# Designing a minibinder against a RelE/ParE toxin

A strand edge next to a helical face poses a double chemical problem. The strand offers backbone groups that need well-aligned hydrogen-bond partners, while the helices mix greasy side chains with charged ones that are costly to pull out of water. Our target, a type II toxin-antitoxin system RelE/ParE family toxin from Acidobacteriota, presents just such a site.

Target sequence: MATHLIYEGRLFKIYAWKEKDSCQVLDFLSKLDEESNNDSKRLVYLIQRTASVGIIKNERQSRLLENGIYEFKAPNTSRILYFFDKGSIIICTHGFGGKHGAGKTVKKEIERATEIKDRYLRGKNDVKNKKQK

Starting minibinder: PKNGEVIAIERVISKRGREYTFKLVYKNGMIYVYNDKGELVFSVAFDLLPLPRYFLESYVEIEEELQ

Co-folded model of the target and the binder:
């Protein structure tokens, strides 16, 4: 299974992308919390608000980037990238952040999230075809 | 924890001074969060344990924003 359900609200189910034995989004949030970085609490709030109330319109908190990839933004430069799927589903691809949020760095992270989105969509089609047998 | 186990009863006092009580029930890797009327208000993955308190506090904040 390539996704891990992390939160279910009234409007959306929120999943995180999972690679084998690790879920980078969970590890990222835990690291922020261990460092006493309040961005962990802020990102939790943004996830929960989106799942409960809907798409965040405040671009300081969340915005569309490229290729259908959105970002949650926390004040201390932490970000989690995500995209929507059918059925009121949100997939968080990964988190990143720190002192060096240069444009190049953000571009690479968008490319990473786009690749994850493509893998997610291909994997979903493969599972659907197998279950239809 | 075992499926159906009540793993916590938590109280959150809002910025307005209002007290909220939640019952946290474990099932299949998730924590189901019920209010004091017995209604399910949200669920969150159990392996987010370092952060579940944040979800409770954030839920209360959002509820009071909507009032």
């Amino acid at each position: 299974m390539a996704t891990h359900l992390i939160y279910e609200g009234r409007l959306f189910k929120i999943y995180a992308w999972k690679e084998k034995d690790s879920c980078q989004v969970l590890d990222f949030l835990s690291k922020l919390d261990e460092e006493s970085n309040n961005d962990s609490k802020r990102l939790v709030y943004l996830i929960q608000r989106t799942a409960s109330v809907g798409i965040i319109k405040n671009e300081r908190q969340s915005r569309l980037l490229e290729n259908g990839i959105y970002e949650f933004k926390a004040p201390n430069t932490s970000r989690i990238l995500y995209f929507f799927d059918k059925g009121s589903i949100i997939i968080c691809t990964h988190g990143f952040g720190g002192k060096h949020g240069a444009g190049k760095t953000v571009k690479k992270e968008i490319e990473r999230a786009t690749e994850i989105k493509d893998r997610y969509l291909r994997g979903k089609n493969d599972v659907k075809n197998k279950k239809q047998k | 924890p075992k499926n159906g186990e009540v793993i916590a009863i938590e109280r959150v006092i809002s910025k307005r001074g209002r007290e909220y009580t939640f019952k946290l029930v474990y099932k299949n890797g998730m924590i189901y969060v019920y209010n004091d009327k017995g209604e399910l208000v949200f669920s969150v993955a159990f392996d987010l344990l370092p952060l579940p308190r944040y979800f409770l506090e954030s839920y209360v904040e959002i509820e009071e924003e909507l009032q």

All the structures and outcomes here are computed, and none is an experimental measurement.

In the starting model, the binder's fourth strand pairs with the target's strand at I6 and E8. The binder's helix lies across target K41, V44, Y45, Q48 and R49, and a loop connecting that strand and helix reaches target H4 and L26. Each variant makes a swap in the binder and is compared with the working design, the best one so far.

## 1. F42R

F42R underperforms the starting design in silico by a wide margin. Binder F42, on the fourth strand, packs against target Y7. Arginine still leans on Y7 and adds hydrogen bonds to it and to target S52, while binder E61 picks up target Y45. The likely lesson is that polar bonds cannot repay the loss of an aromatic ring and the cost of partly burying a charge.

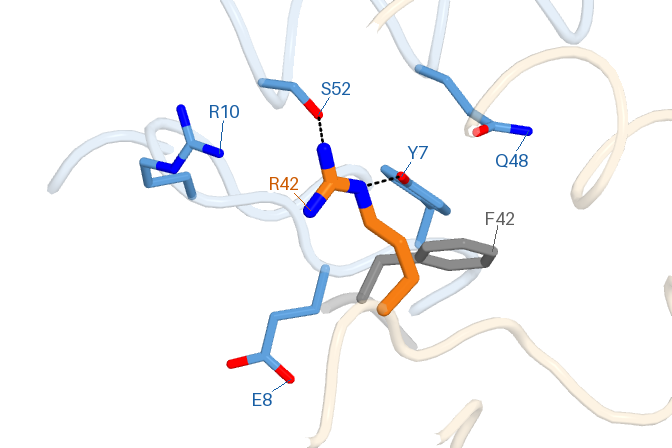
F42R near target Y7, E8, R10, Q48 and S52, with the old side chain gray, the new one orange and target residues blue. In every panel, a dashed line is a polar contact in that particular model; the text goes by what most predictions agree on, which may be fewer bonds.

## 2. M30P

With M30P, predicted affinity falls. Binder M30, on the third strand, rests on target L5, and proline keeps no steady hold on the target. Binder E65 gains packing on target Y45, but the lost nonpolar contact probably matters more. Proline also lacks a backbone NH and tends to suit strands poorly.

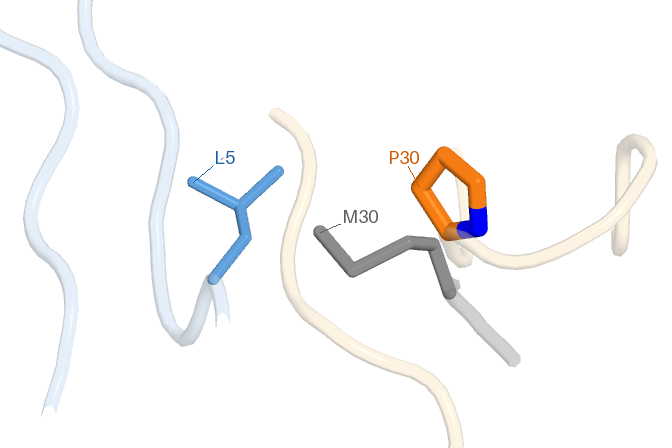
M30P beside target L5.

## 3. D47N

D47N ranks worse. In the binder's connecting loop, D47 hydrogen-bonds to target H4, and asparagine does the same. The swap removes a negative charge with little change in shape, but the contacts do not explain the drop.

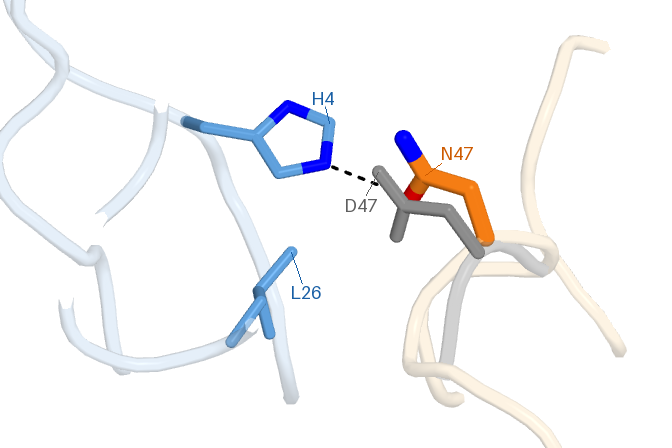
D47N with target H4 and L26.

## 4. M30R

M30R also underperforms in silico. Arginine preserves methionine's packing on target L5 and adds a hydrogen bond to that residue's backbone, so reaching L5 is not enough. Together with the proline result, this suggests that the position prefers a flexible, nonpolar side chain. The starting sequence remains the working design.

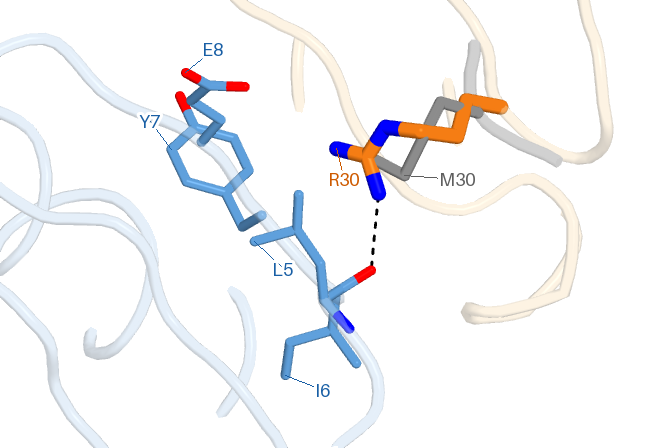
M30R alongside target L5, I6, Y7 and E8.

## 5. N28D

The ranking is essentially unchanged by N28D. Neither asparagine nor aspartate makes a lasting target contact from this binder loop, so the added charge probably just faces water.

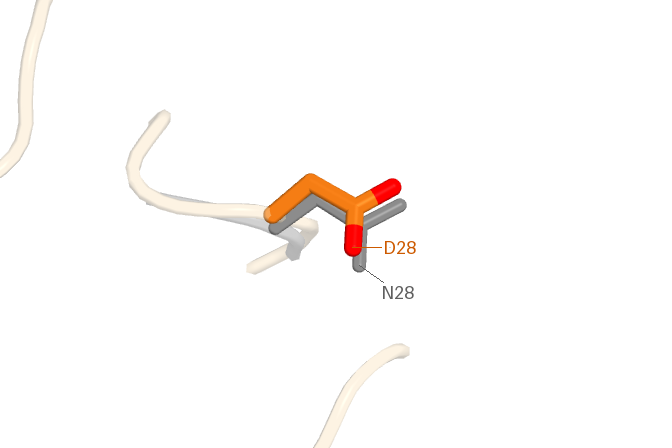
N28D, with no target residue near enough to draw.

## 6. A45R

A45R ranks level with the working design. Binder A45 pairs backbone to backbone with target I6 and packs against it. Arginine keeps that arrangement, then reaches target H4 to pack and hydrogen-bond, and binder E61 gains contact with target Y45. There is evidently room for a long side chain, but no clear reward for it.

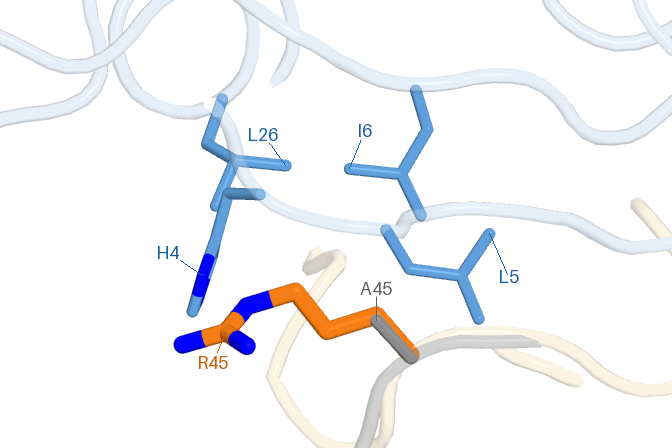
A45R with target H4, L5, I6 and L26.

## 7. D47S

Predicted affinity holds steady with D47S. Serine's hydroxyl takes over aspartate's hydrogen bond to target H4, and binder E61 and E65 gain packing on target Y45. Since serine is neutral too, loss of charge alone cannot account for the asparagine result.

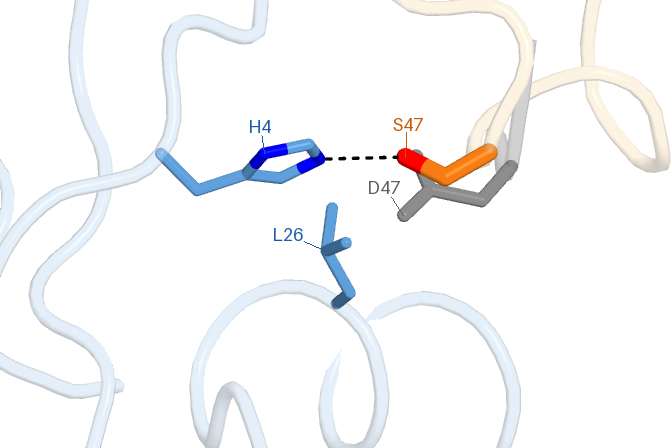
D47S with target H4 and L26.

## 8. L49R

L49R outperforms the working design in silico. Binder L49, in the connecting loop, has no steady target contact, and arginine only brushes target L29, S30, D33 and V44. A positive charge near D33 may help, as may replacing an exposed greasy side chain, but such faint contacts establish neither explanation. L49R is carried forward into the working design.

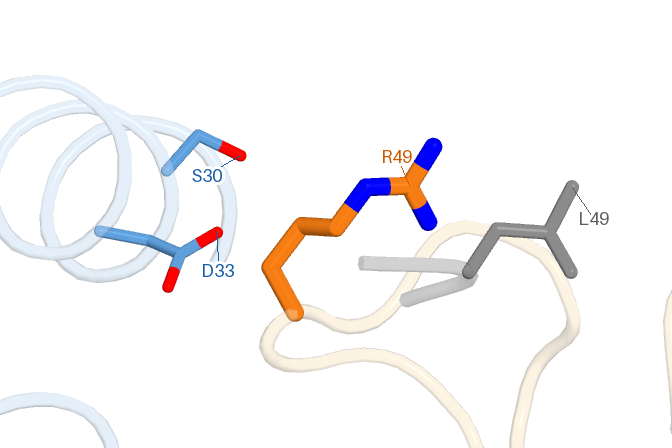
L49R near target S30 and D33, with the old binder laid onto the new pose.

## 9. P52M

Adding P52M raises predicted affinity. This position is in the binder's helix, and neither proline nor methionine makes steady contact with the target. Nearby, binder Y54 gains packing on target S40, while binder S58 loses a hydrogen bond to target Q48. The benefit may be indirect, with the removal of proline's rigid ring letting the helix settle differently. The working design now carries L49R/P52M.

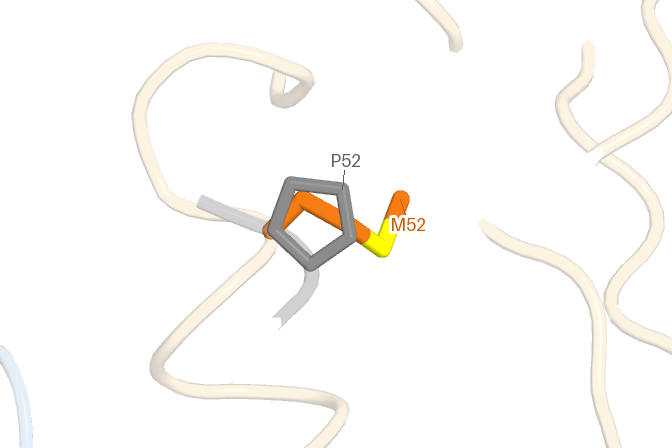
P52M, with no target residue close enough to appear.

## 10. E61Q

E61Q makes no appreciable difference to the ranking. Glutamate and glutamine both pack on target Y45 from the binder's helix. Their shared carbon stem probably supplies the contact, leaving the charge dispensable.

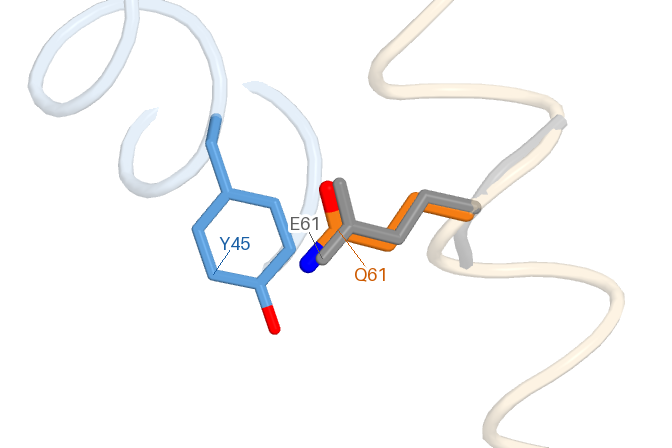
E61Q against target Y45.

## 11. L66I

L66I ranks about the same as the working design. Near the end of the binder's helix, leucine packs on target V53, whereas isoleucine, which branches closer to the backbone, only grazes it. This peripheral contact seems to contribute little.

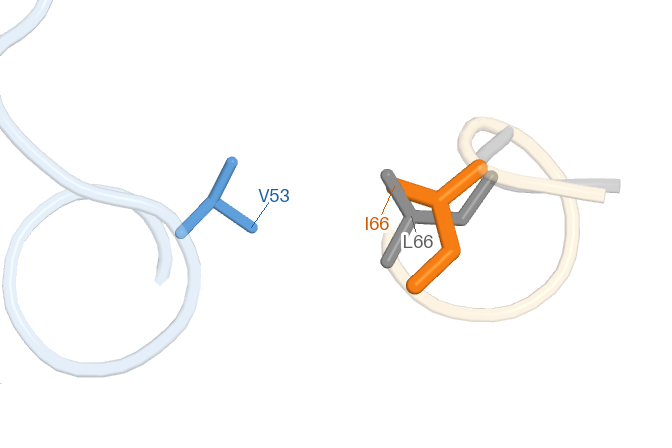
L66I beside target V53.

## 12. F55L

F55L leaves predicted affinity about where it was. Binder F55 packs on target V44 and hydrogen-bonds to target Q48 through its own backbone. Leucine retains both and also packs on Q48, so an aromatic ring appears optional here.

The surroundings rearrange. Binder L48 reaches target L29, binder L51 meets target K41, and binder Y54 trades its contacts with target D33 for a hydrogen bond to the K41 backbone. Binder D47 releases target H4. These gains and losses may roughly cancel.

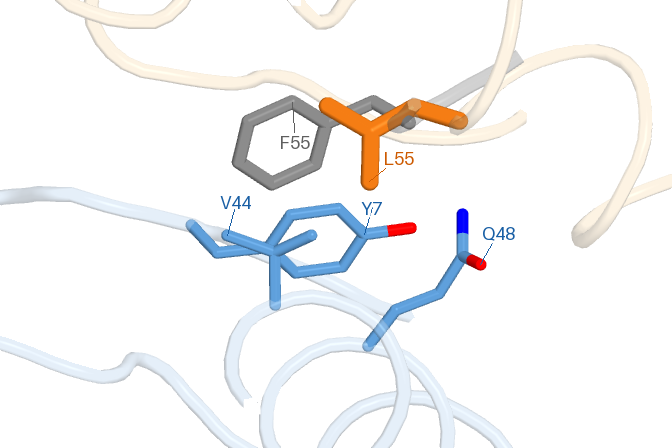
F55L among target Y7, V44 and Q48.

## 13. F55M

With F55M, the design again holds its rank. Like leucine, methionine keeps the V44 packing and the backbone bond to Q48, and adds packing on Q48. Binder L48 gains target L29, Y54 moves from target D33 to target Y45, and D47 lets go of target H4. The Y54 and D47 hydrogen bonds look negotiable.

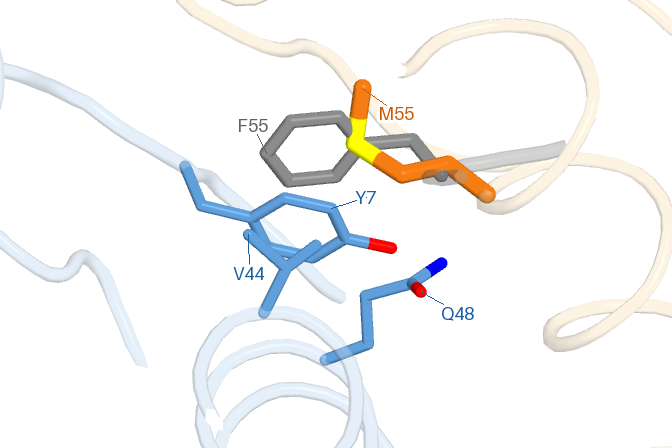
F55M among target Y7, V44 and Q48.

## 14. A45S

A45S neither outperforms nor underperforms in silico. Serine keeps alanine's backbone pairing and packing with target I6, and adds a hydrogen bond to target H4. As with arginine, the extra bond brings no clear gain, perhaps because it merely replaces one to water.

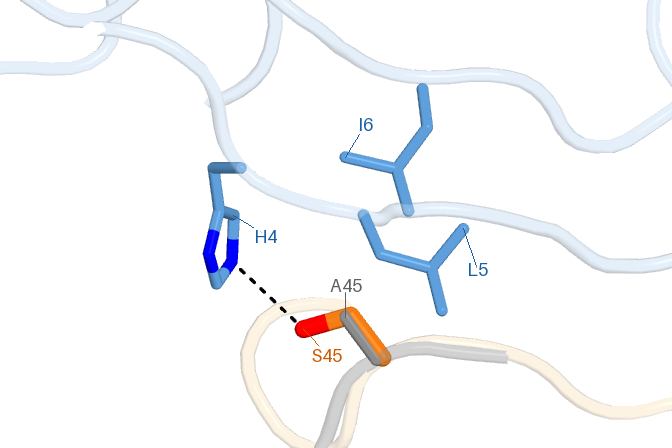
A45S with target H4, L5 and I6.

## 15. L51Y

Predicted affinity barely moves with L51Y. In the binder's loop, leucine packs on target D33. The larger tyrosine hydrogen-bonds to D33 and packs on it and on target S40, K41 and V44. However, binder Y54 gives up D33 and S40 and gains target Y45, so one tyrosine seems largely to take over the other's job.

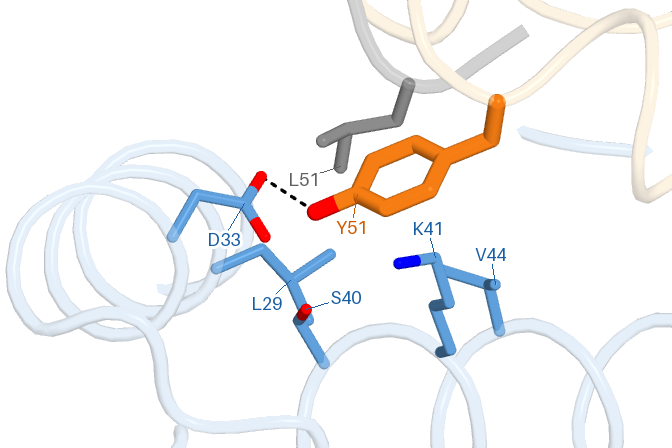
L51Y near target L29, D33, S40, K41 and V44.

## 16. L40P

L40P ties with the working design, near enough. Binder position 40 makes no steady target contact as leucine or proline. It lies in a loop, which probably accommodates proline more easily than the strand at position 30 does.

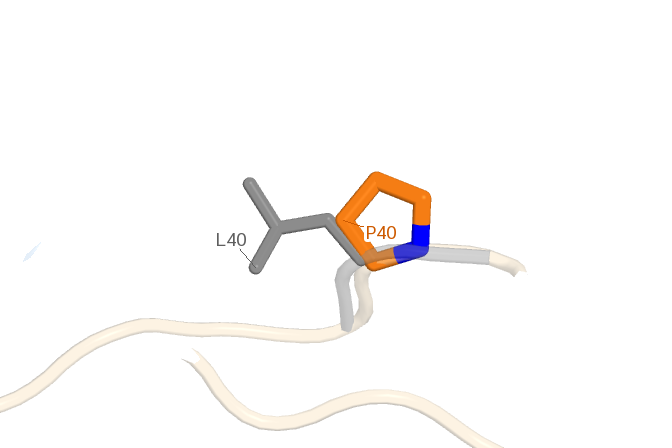
L40P, with no target residue in drawing range.

## 17. A45L

A45L produces no clear shift in rank. Leucine preserves the backbone pairing with target I6 and extends alanine's packing from I6 to target H4 and L26, while binder D47 loses its bond to H4. Small, polar, charged and greasy side chains all fare alike here, suggesting that the backbone does the main work.

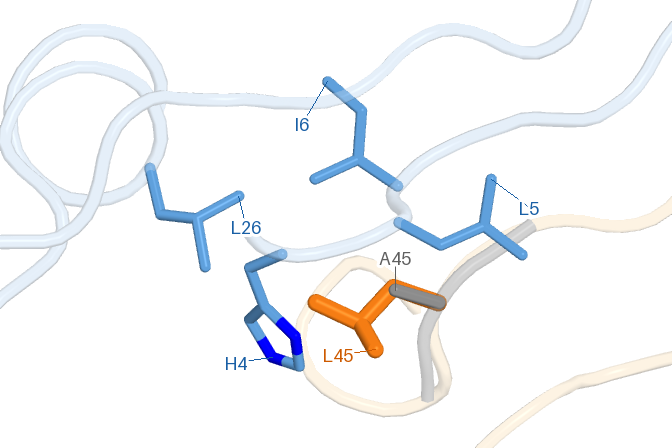
A45L with target H4, L5, I6 and L26.

## 18. F55T

For F55T, predicted affinity is effectively flat. The shorter threonine loses phenylalanine's packing on target V44 but keeps the backbone bond to Q48. Binder L48 gains target L29, and binder Y54 loses target D33 and S40. Even nonpolar bulk appears optional at 55, where every side chain tried preserves that backbone bond.

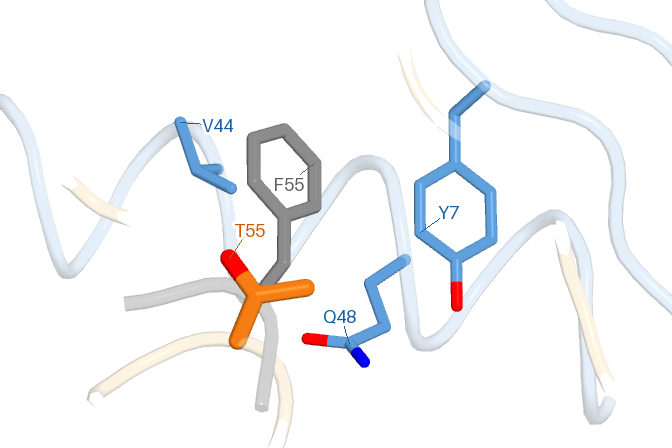
F55T among target Y7, V44 and Q48.

## The resulting design

The best design overall is L49R/P52M. It ranks far better than the start, and its interface is predicted with confidence, although neither new side chain makes a steady target contact.

Final sequence: PKNGEVIAIERVISKRGREYTFKLVYKNGMIYVYNDKGELVFSVAFDLRPLMRYFLESYVEIEEELQ

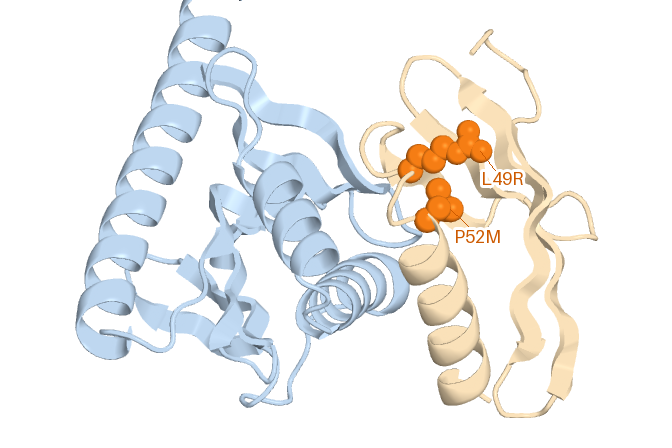
The whole final complex, with the target pale blue, the binder pale orange and the side chains that differ from the start as orange spheres.

## What this target wants

Along the target's strand, the predictions favor backbone pairing from binder positions 43 and 45 to target E8 and I6, flanked by nonpolar packing: aromatic F42 on target Y7 and flexible M30 on target L5. They argue against arginine at 42 or 30, even when it adds hydrogen bonds, and against proline at 30. Near target H4, binder position 47 accepts aspartate or serine, while asparagine ranks worse.

On the helical face, the model places binder L48 on target L26, Y54 across target D33, S40, K41 and V44, and I62 on target Y45, Q48 and R49. Binder E57 and E65 form salt bridges with target K41 and R49. None of these binder residues is swapped, so their individual worth is untested.

Binder positions 45 and 55 tolerate varied side chains, with their backbone bonds intact throughout, and extra contacts at 45 or 51 bring no predicted gain. The predictions instead favor changes just beside the interface, where the binder's loop runs into its helix: arginine over leucine at 49, and methionine over proline at 52.